# Side-chain replacements in a nanobody against a bacterial oxidoreductase

The target was a bacterial SDR family NAD(P)-dependent oxidoreductase.

Target sequence: MNTSSTMNKPLAGKKALVTGGARGIGAAIVKRLAEDGASVAFTYVSAQSKAEELVQEVKSAGGHALAIRADSADAGAVKGAVEEAIQAFGGIDILVNNAGIAGLKPYDQYTLEEFRSNGGG

Starting nanobody, numbered sequentially along the chain: QVQLQESGGGLVQPGGSLRLSCAASGSISSINRMGWYRQDPGKGRELVALIFTNGYTHYAGSVKGRFTISRDNAKNTVYLEMSSLKPEDTAVYYCNARLMRINGIDQEFWGQGTQVTVSS

Predicted complex (target, then binder):
């Protein structure tokens, strides 16, 4: 009996961080990245119940998610969240600045590698 | 259950130095980061410094070069060395610990706070 190709997991082994990922467009991004095989960390500010629901949804589908509360508007919260995700996943390959946190641009995907290099990692 | 006990706050002159300590006890093996926050009257609580179990540190821009965070793993104690203190550093300083939970929500614990007052 033949099985379908696993080409529908194009992000297997990748690790992502999504800012503002507990609801709306951010949550959709988290779900899609996890469906594609990534381990996904996401930040939230106050919507803990939504963050918990999203984590359980990803877990139930066989994925890996980490909700990180980021309660600061400065770039330090993002750097802290990146480091927490690195400790949890062993690295970060993709950064999606959905929330527009200060010090990041919405399209700044490649700065994660520069960010890690500048931090000595 | 994690408990955090701060000490070392007080009154100091501008330009002076203080060392804050935060001792962690209880179920501490899962703590992935500790840090210091401060709350200035009339403002929300602000991140000051973080330290992670792998030694990575982060500082708020307003304290870089003046404050140093460190950890003594044997004592489960985090320190904040504060130098070149300014009146705007006056605040209640809170110790914070975060436990990492893959496929869950990180759990946070807070100390009760210690007052730092910088005045001439």
């Amino acid at each position: 009996m033949n099985t379908s190709s696993t080409m529908n997991k194009p992000l297997a082994g990748k690790k992502a961080l999504v800012t503002g990922g507990a609801r709306g467009i951010g949550a959709a991004i988290v779900k899609r990245l996890a469906e594609d095989g990534a381990s996904v960390a996401f930040t939230y500010v106050s919507a803990q119940s939504k963050a918990e629901e999203l984590v359980q949804e990803v877990k139930s589908a066989g994925g890996h998610a980490l909700a990180i509360r980021a309660d600061s508007a400065d770039a330090g919260a993002v750097k802290g969240a990146v480091e927490e995700a690195i400790q949890a996943f062993g690295g970060i390959d993709i950064l999606v600045n959905n929330a527009g946190i200060a010090g990041l641009k919405p399209y700044d995907q490649y700065t994660l590698e520069e960010f890690r290099s500048n931090g000595g990692g | 259950q994690v408990q955090l006990q701060e000490s070392g706050g007080g009154l100091v002159q501008p330009g002076g130095s203080l060392r804050l300590s935060c001792a962690a006890s209880g179920s501490i093996s899962s703590i992935n980061r500790m840090g210091w926050y401060r709350q200035d009257p009339g403002k929300g609580r602000e991140l000051v410094a973080l330290i992670f179990t792998n030694g990575y540190t982060h500082y708020a821009g307003s304290v870089k070069g003046r404050f140093t965070i460190s950890r003594d793993n044997a004592k489960n104690t985090v320190y904040l060395e504060m130098s070149s203190l300014k009146p705007e550093d006056t605040a209640v300083y809170y110790c914070n610990a975060r436990l990492m939970r893959i496929n869950g929500i990180d759990q946070e614990f807070w100390g009760q706070g210690t007052q730092v007052t910088v005045s001439s």

All structures were computed, and every binding outcome is a prediction from a modelled interface rather than a measurement.

## Variant 1: R98N

Arg98, in the binder's CDR3 loop, formed a salt bridge with target Glu84 and a hydrogen bond to the backbone of target Arg69. When R98N was evaluated, the result was a far looser predicted binder than the starting design. No reliable pose emerged, probably because asparagine lacks arginine's reach and charge.

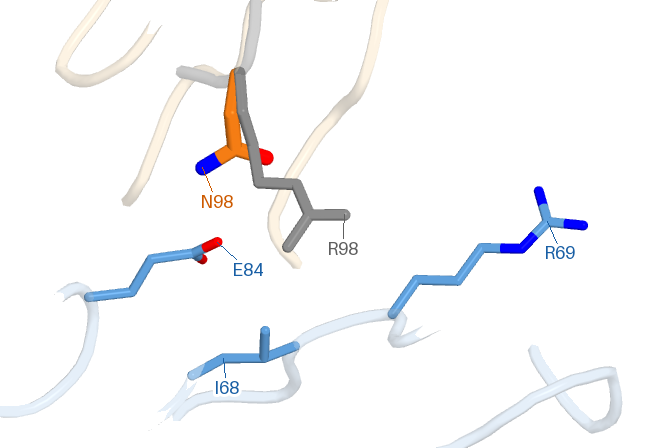
R98N, with the old side chain in gray, the new one in orange, and target Ile68, Arg69 and Glu84 in blue. Here and below, any dashes link polar atoms that lie close in one sampled model; the text counts only contacts that most of the models share.

## Variant 2: M100R/E108Q

In CDR3, Met100 rested against target Ala88, and Glu108 formed a salt bridge with target Arg69. For predicted binding, M100R/E108Q made the nanobody far inferior to the starting design. It could not be placed with confidence. Losing the ion pair or putting a charge at a nonpolar contact could each have been responsible.

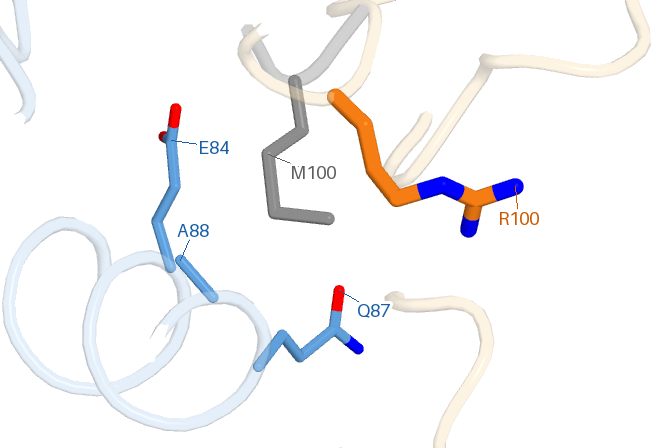
M100R laid onto the earlier pose, beside target Glu84, Gln87 and Ala88.

## Variant 3: L50I/T53G

In CDR2, Leu50 grazed target Gly80, and Thr53 hydrogen-bonded to target Gln87. The L50I/T53G variant was predicted to bind about as strongly as the starting design. Both new residues made only marginal contact, while binder Gly104 and Asp106 gained backbone hydrogen bonds with target Ala67, perhaps offsetting the lost threonine bond.

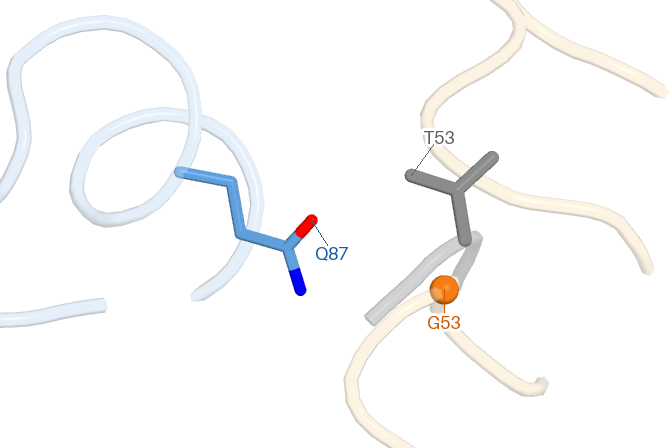
T53G beside target Gln87.

## Variant 4: N32K

Asn32, in CDR1, lightly touched target Glu84 and Gln87. As modelled, the N32K variant bound about as tightly as the starting design. Lysine merely brushed Gln87. Binder Leu47 met target Gly76 and the backbone bonds to target Ala67 appeared again, but binder Thr53 lost its hydrogen bond, suggesting an even trade.

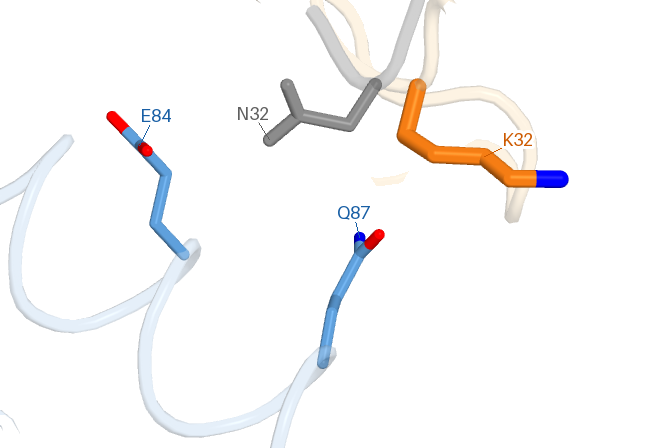
N32K beside target Glu84 and Gln87.

## Variant 5: R33M/M100N

Arg33, in CDR1, skimmed target Glu84, while binder Met100 lay against target Ala88. Evaluating R33M/M100N gave a predicted binder about as tight as the starting design. Met33 now met target Glu53, and Asn100 had no stable partner. Because the pose differed, the tie said little about either position in the original interface.

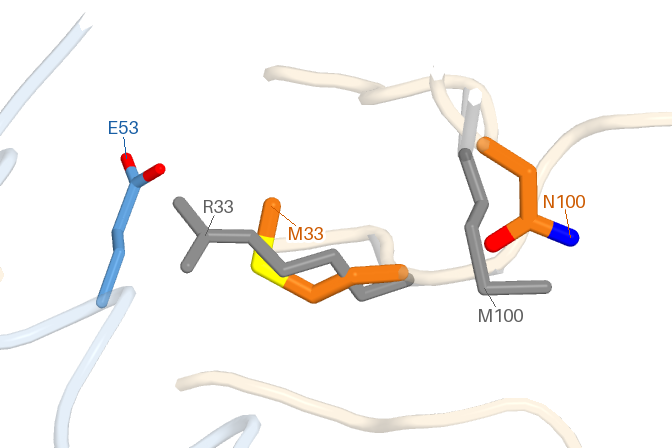
R33M/M100N with target Glu53, the old binder laid onto the new pose.

## Variant 6: M100V

Binder Met100, the neighbor of target Ala88, was next replaced alone. In predicted binding, M100V made the nanobody superior to the starting design, and it became the best design so far.

Valine nestled against target Leu66, Ile68 and Glu84. Binder Ile105 reached target Gln48, and binder Gly104 and Asp106 formed backbone bonds with target Ala67. Those bonds had appeared before without a net gain, so the likelier cause was the fit of a compact, branched side chain against the target's nonpolar strand residues.

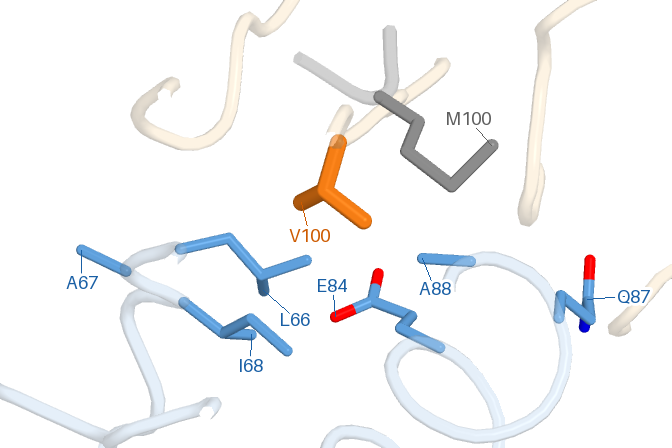
M100V among target Leu66, Ala67, Ile68, Glu84, Gln87 and Ala88.

## Variant 7: N32D/T53Y

Binder Asn32, through its backbone, and Thr53 both hydrogen-bonded to target Gln87. The N32D/T53Y variant was predicted to bind far less strongly than the best design so far. It had no dependable pose. Aspartate may have repelled target Glu84, or tyrosine may have crowded the helix.

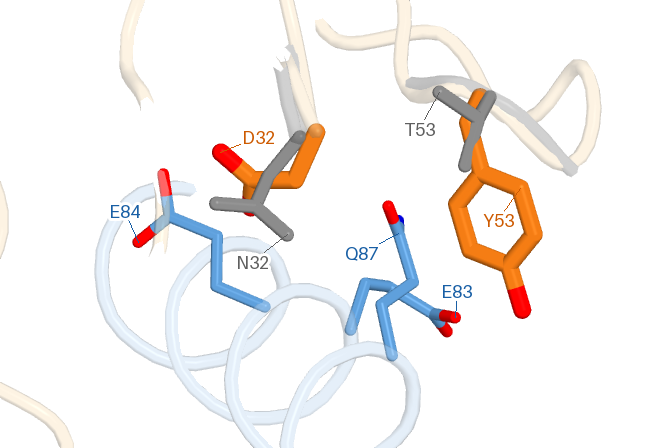
N32D/T53Y laid onto the earlier pose, beside target Glu83, Glu84 and Gln87.

## Variant 8: N32F/T53V

The same two binder partners of target Gln87 became phenylalanine and valine. The N32F/T53V variant bound far less tightly, by computation, than the best design so far. Its placement was uncertain. Nonpolar groups plausibly suited this polar surface poorly, although neither replacement was tested alone.

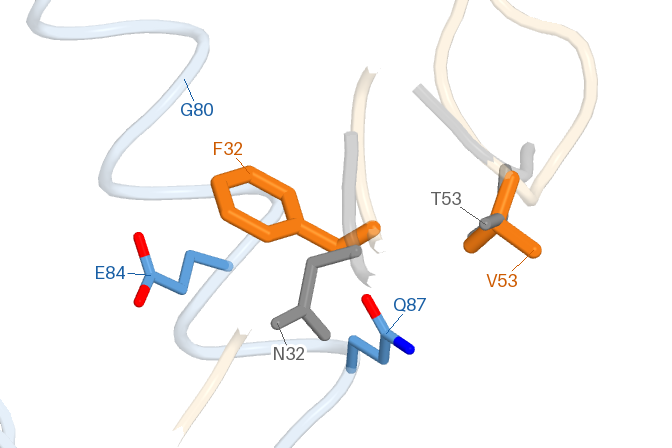
N32F/T53V beside target Gly80, Glu84 and Gln87.

## Variant 9: D106W

Asp106, in CDR3, hydrogen-bonded to target Tyr44 and the backbones of Ala67 and Arg69, and lay against target Ile68 and Arg69. When D106W was evaluated, it gave a far looser predicted binder than the best design so far. No credible pose was found, suggesting that tryptophan was too bulky to sit so close to the strand.

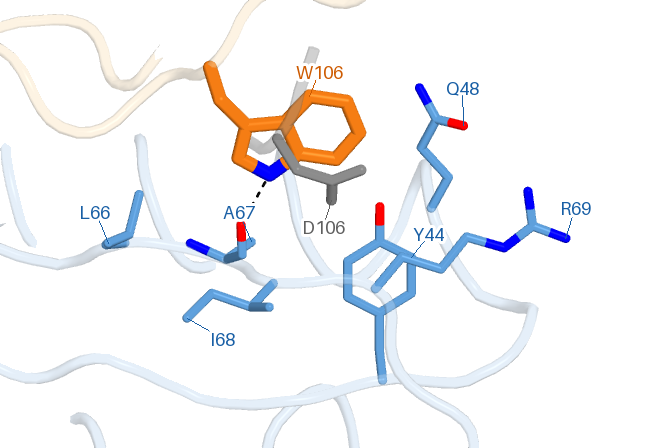
D106W among target Tyr44, Gln48, Leu66, Ala67, Ile68 and Arg69.

## Variant 10: N32S

Binder Asn32 held target Gln87 through a backbone hydrogen bond. In terms of expected binding, N32S made the nanobody superior to the best design so far, and it was kept alongside M100V. Serine touched and hydrogen-bonded to target Glu84, which lost a salt bridge with binder Arg33, while binder Tyr56 gained contact with target Gly80. The small hydroxyl side chain probably suited a close approach to the carboxylate.

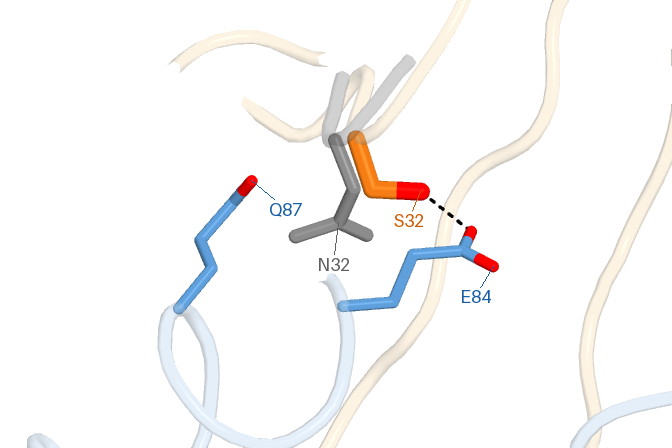
N32S beside target Glu84 and Gln87.

## Variant 11: G104Y/D106A

Binder Gly104 and Asp106 both paired with the backbone of target Ala67, and Asp106 also bonded to target Tyr44 and Arg69. The G104Y/D106A variant was predicted to bind more strongly than the best design so far, and both replacements were carried forward.

The two Ala67 bonds survived, and Ala106 still touched target Ile68, but the Tyr44 and Arg69 bonds were gone. Binder Tyr56 and His58 gained contacts with target Gly76 and Asp74, respectively. Removing a negative charge near target Glu84 may have helped, as may stiffening the loop by replacing glycine; the effects could not be separated.

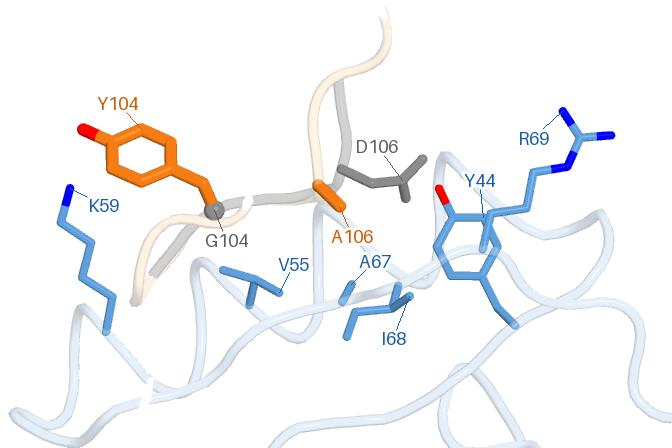
G104Y/D106A among target Tyr44, Val55, Lys59, Ala67, Ile68 and Arg69.

## Variant 12: I28T/F52Y/H58N

Ile28, in CDR1, had no lasting target contact. In CDR2, Phe52 covered target Gly80 and Glu84, while His58 hydrogen-bonded to target Asp74 and touched Gly76 and Ala77. As modelled, the I28T/F52Y/H58N variant bound more tightly than the best design so far, and all three replacements were retained.

Thr28 remained unengaged, Tyr52 kept the same partners, and Asn58 touched only target Gly76. Binder Tyr56 gained contact with target Glu83, while binder Arg33 left target Glu84. These contacts did not readily explain the gain.

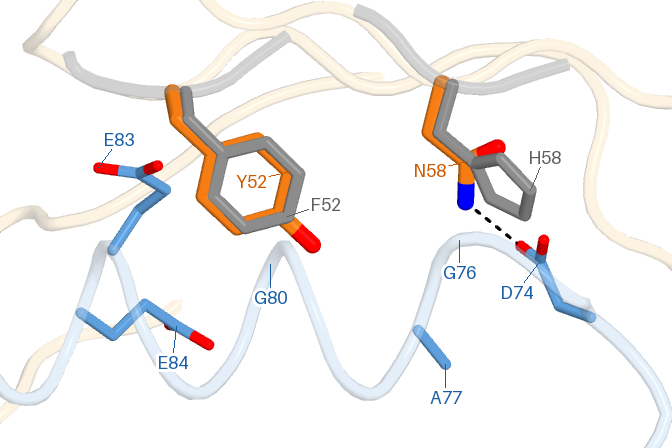
F52Y/H58N beside target Asp74, Gly76, Ala77, Gly80, Glu83 and Glu84.

## Variant 13: S32D/T53I/Y104F

Binder Ser32, Thr53 and Tyr104 hydrogen-bonded to target Glu84, Gln87 and Ala67, respectively. Evaluating S32D/T53I/Y104F gave a far looser predicted binder than the best design so far. It had no trustworthy pose. Phenylalanine can make the same backbone bond as tyrosine, so charge repulsion at position 32 or nonpolar bulk at 53 seemed the likelier cause.

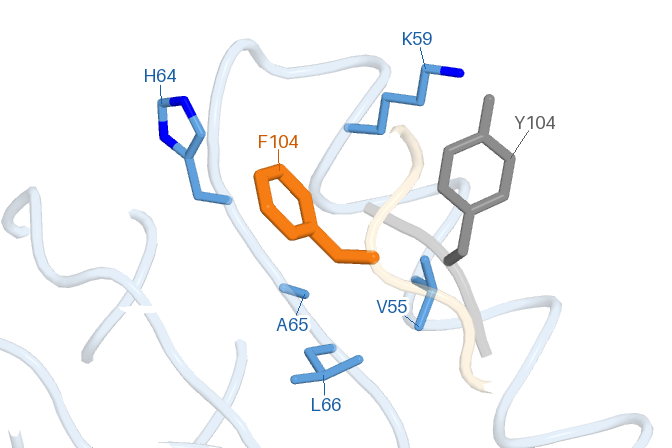
Y104F laid onto the earlier pose, near target Val55, Lys59, His64, Ala65 and Leu66.

## Variant 14: R98W

Binder Arg98 still linked target Glu84 to the backbone of target Arg69. For predicted binding, R98W made the nanobody far inferior to the best design so far. Tryptophan lay against target Ile68 and Glu84 but made neither polar link. Binder Ile31, Ser32 and Asn54 lost helix contacts, although Arg33 regained its salt bridge. Bulk apparently could not substitute for arginine's chemistry.

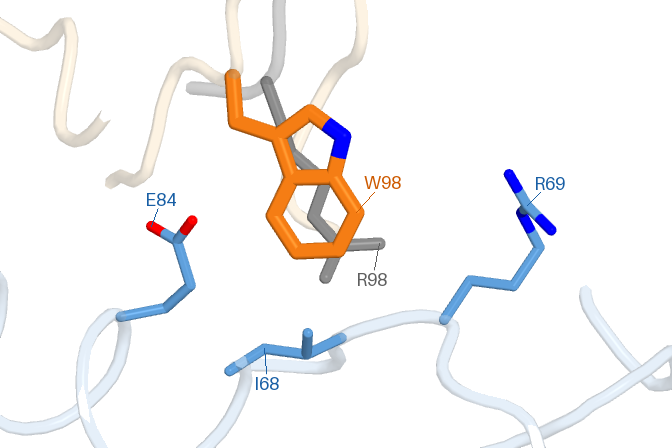
R98W beside target Ile68, Arg69 and Glu84.

## Variant 15: N58H

Binder Asn58, which touched target Gly76, reverted to histidine. The N58H variant was expected to bind about as strongly as the best design so far and was not kept. Histidine restored the hydrogen bond to target Asp74 without evident benefit, suggesting that the gain in variant 12 owed more to F52Y or I28T.

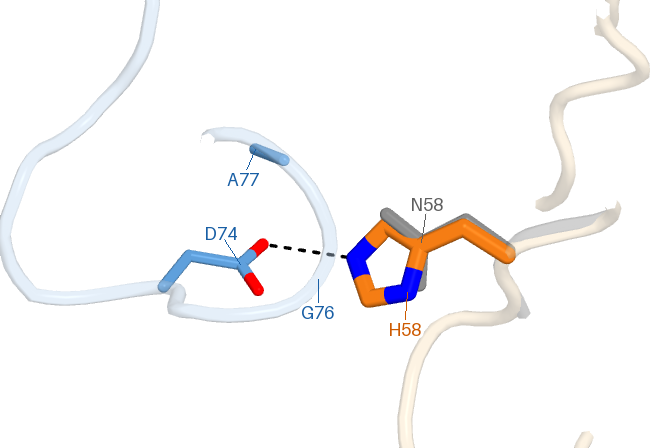
N58H beside target Asp74, Gly76 and Ala77.

## Variant 16: N54V

Asn54, in CDR2, touched and hydrogen-bonded to target Glu83. In the prediction, the N54V variant bound about as tightly as the best design so far, which stayed unchanged. Valine kept the contact without the bond, and binder Tyr56 lost its own contact with Glu83. That hydrogen bond therefore seemed dispensable.

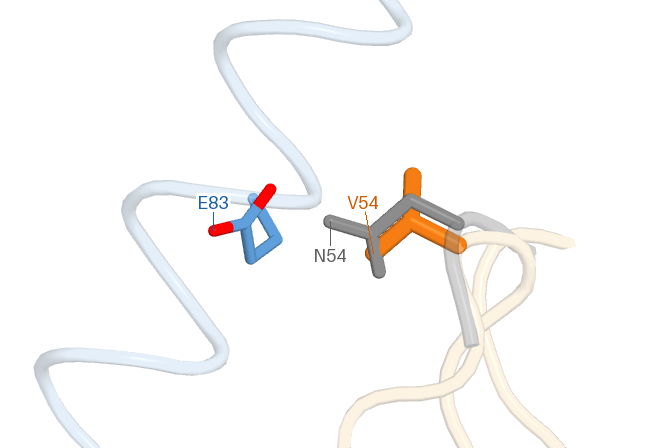
N54V beside target Glu83.

## The final design and what the target favors

The best design overall was variant 12, carrying I28T/N32S/F52Y/H58N/M100V/G104Y/D106A. It was predicted to bind far more tightly than the starting nanobody, through a confidently modelled interface.

Final sequence: QVQLQESGGGLVQPGGSLRLSCAASGSTSSISRMGWYRQDPGKGRELVALIYTNGYTNYAGSVKGRFTISRDNAKNTVYLEMSSLKPEDTAVYYCNARLVRINYIAQEFWGQGTQVTVSS

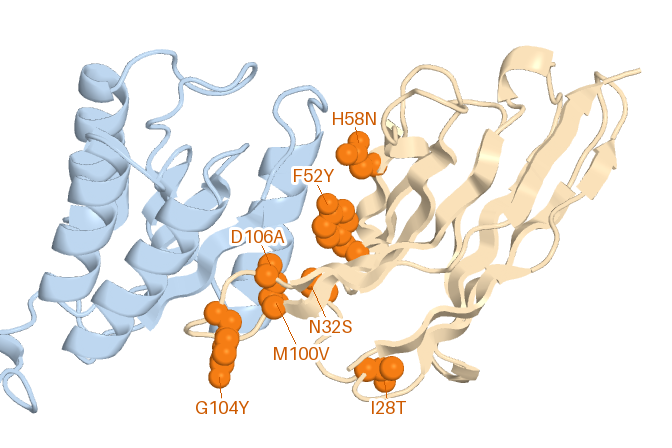
The final complex, with the target in pale blue, the binder in pale orange and the side chains that differ from the start as orange spheres.

Along the target's strand, the predictions favor a CDR3 whose backbone pairs with target Ala65 and Ala67 through binder positions 103, 104 and 106. They favor compact, nonpolar valine at 100 and accept alanine at 106 together with tyrosine at 104. Arginine is preferred at 98, where it joins target Glu84 to the Arg69 backbone. Binder Glu108 also pairs with target Arg69, although it was never replaced alone.

Along the target's helix, they favor small hydroxyl side chains at binder positions 32 and 53, facing target Glu84 and Gln87, with aromatic rings at 52 and 56 over target Gly80. Binder positions 54 and 58 appear more tolerant.

The predictions argue against replacing binder Arg98 or adding bulk at 106. Less certainly, because these changes came only in combinations, they also disfavor arginine at 100, acidic or aromatic residues at 32, and nonpolar branched or aromatic residues at 53.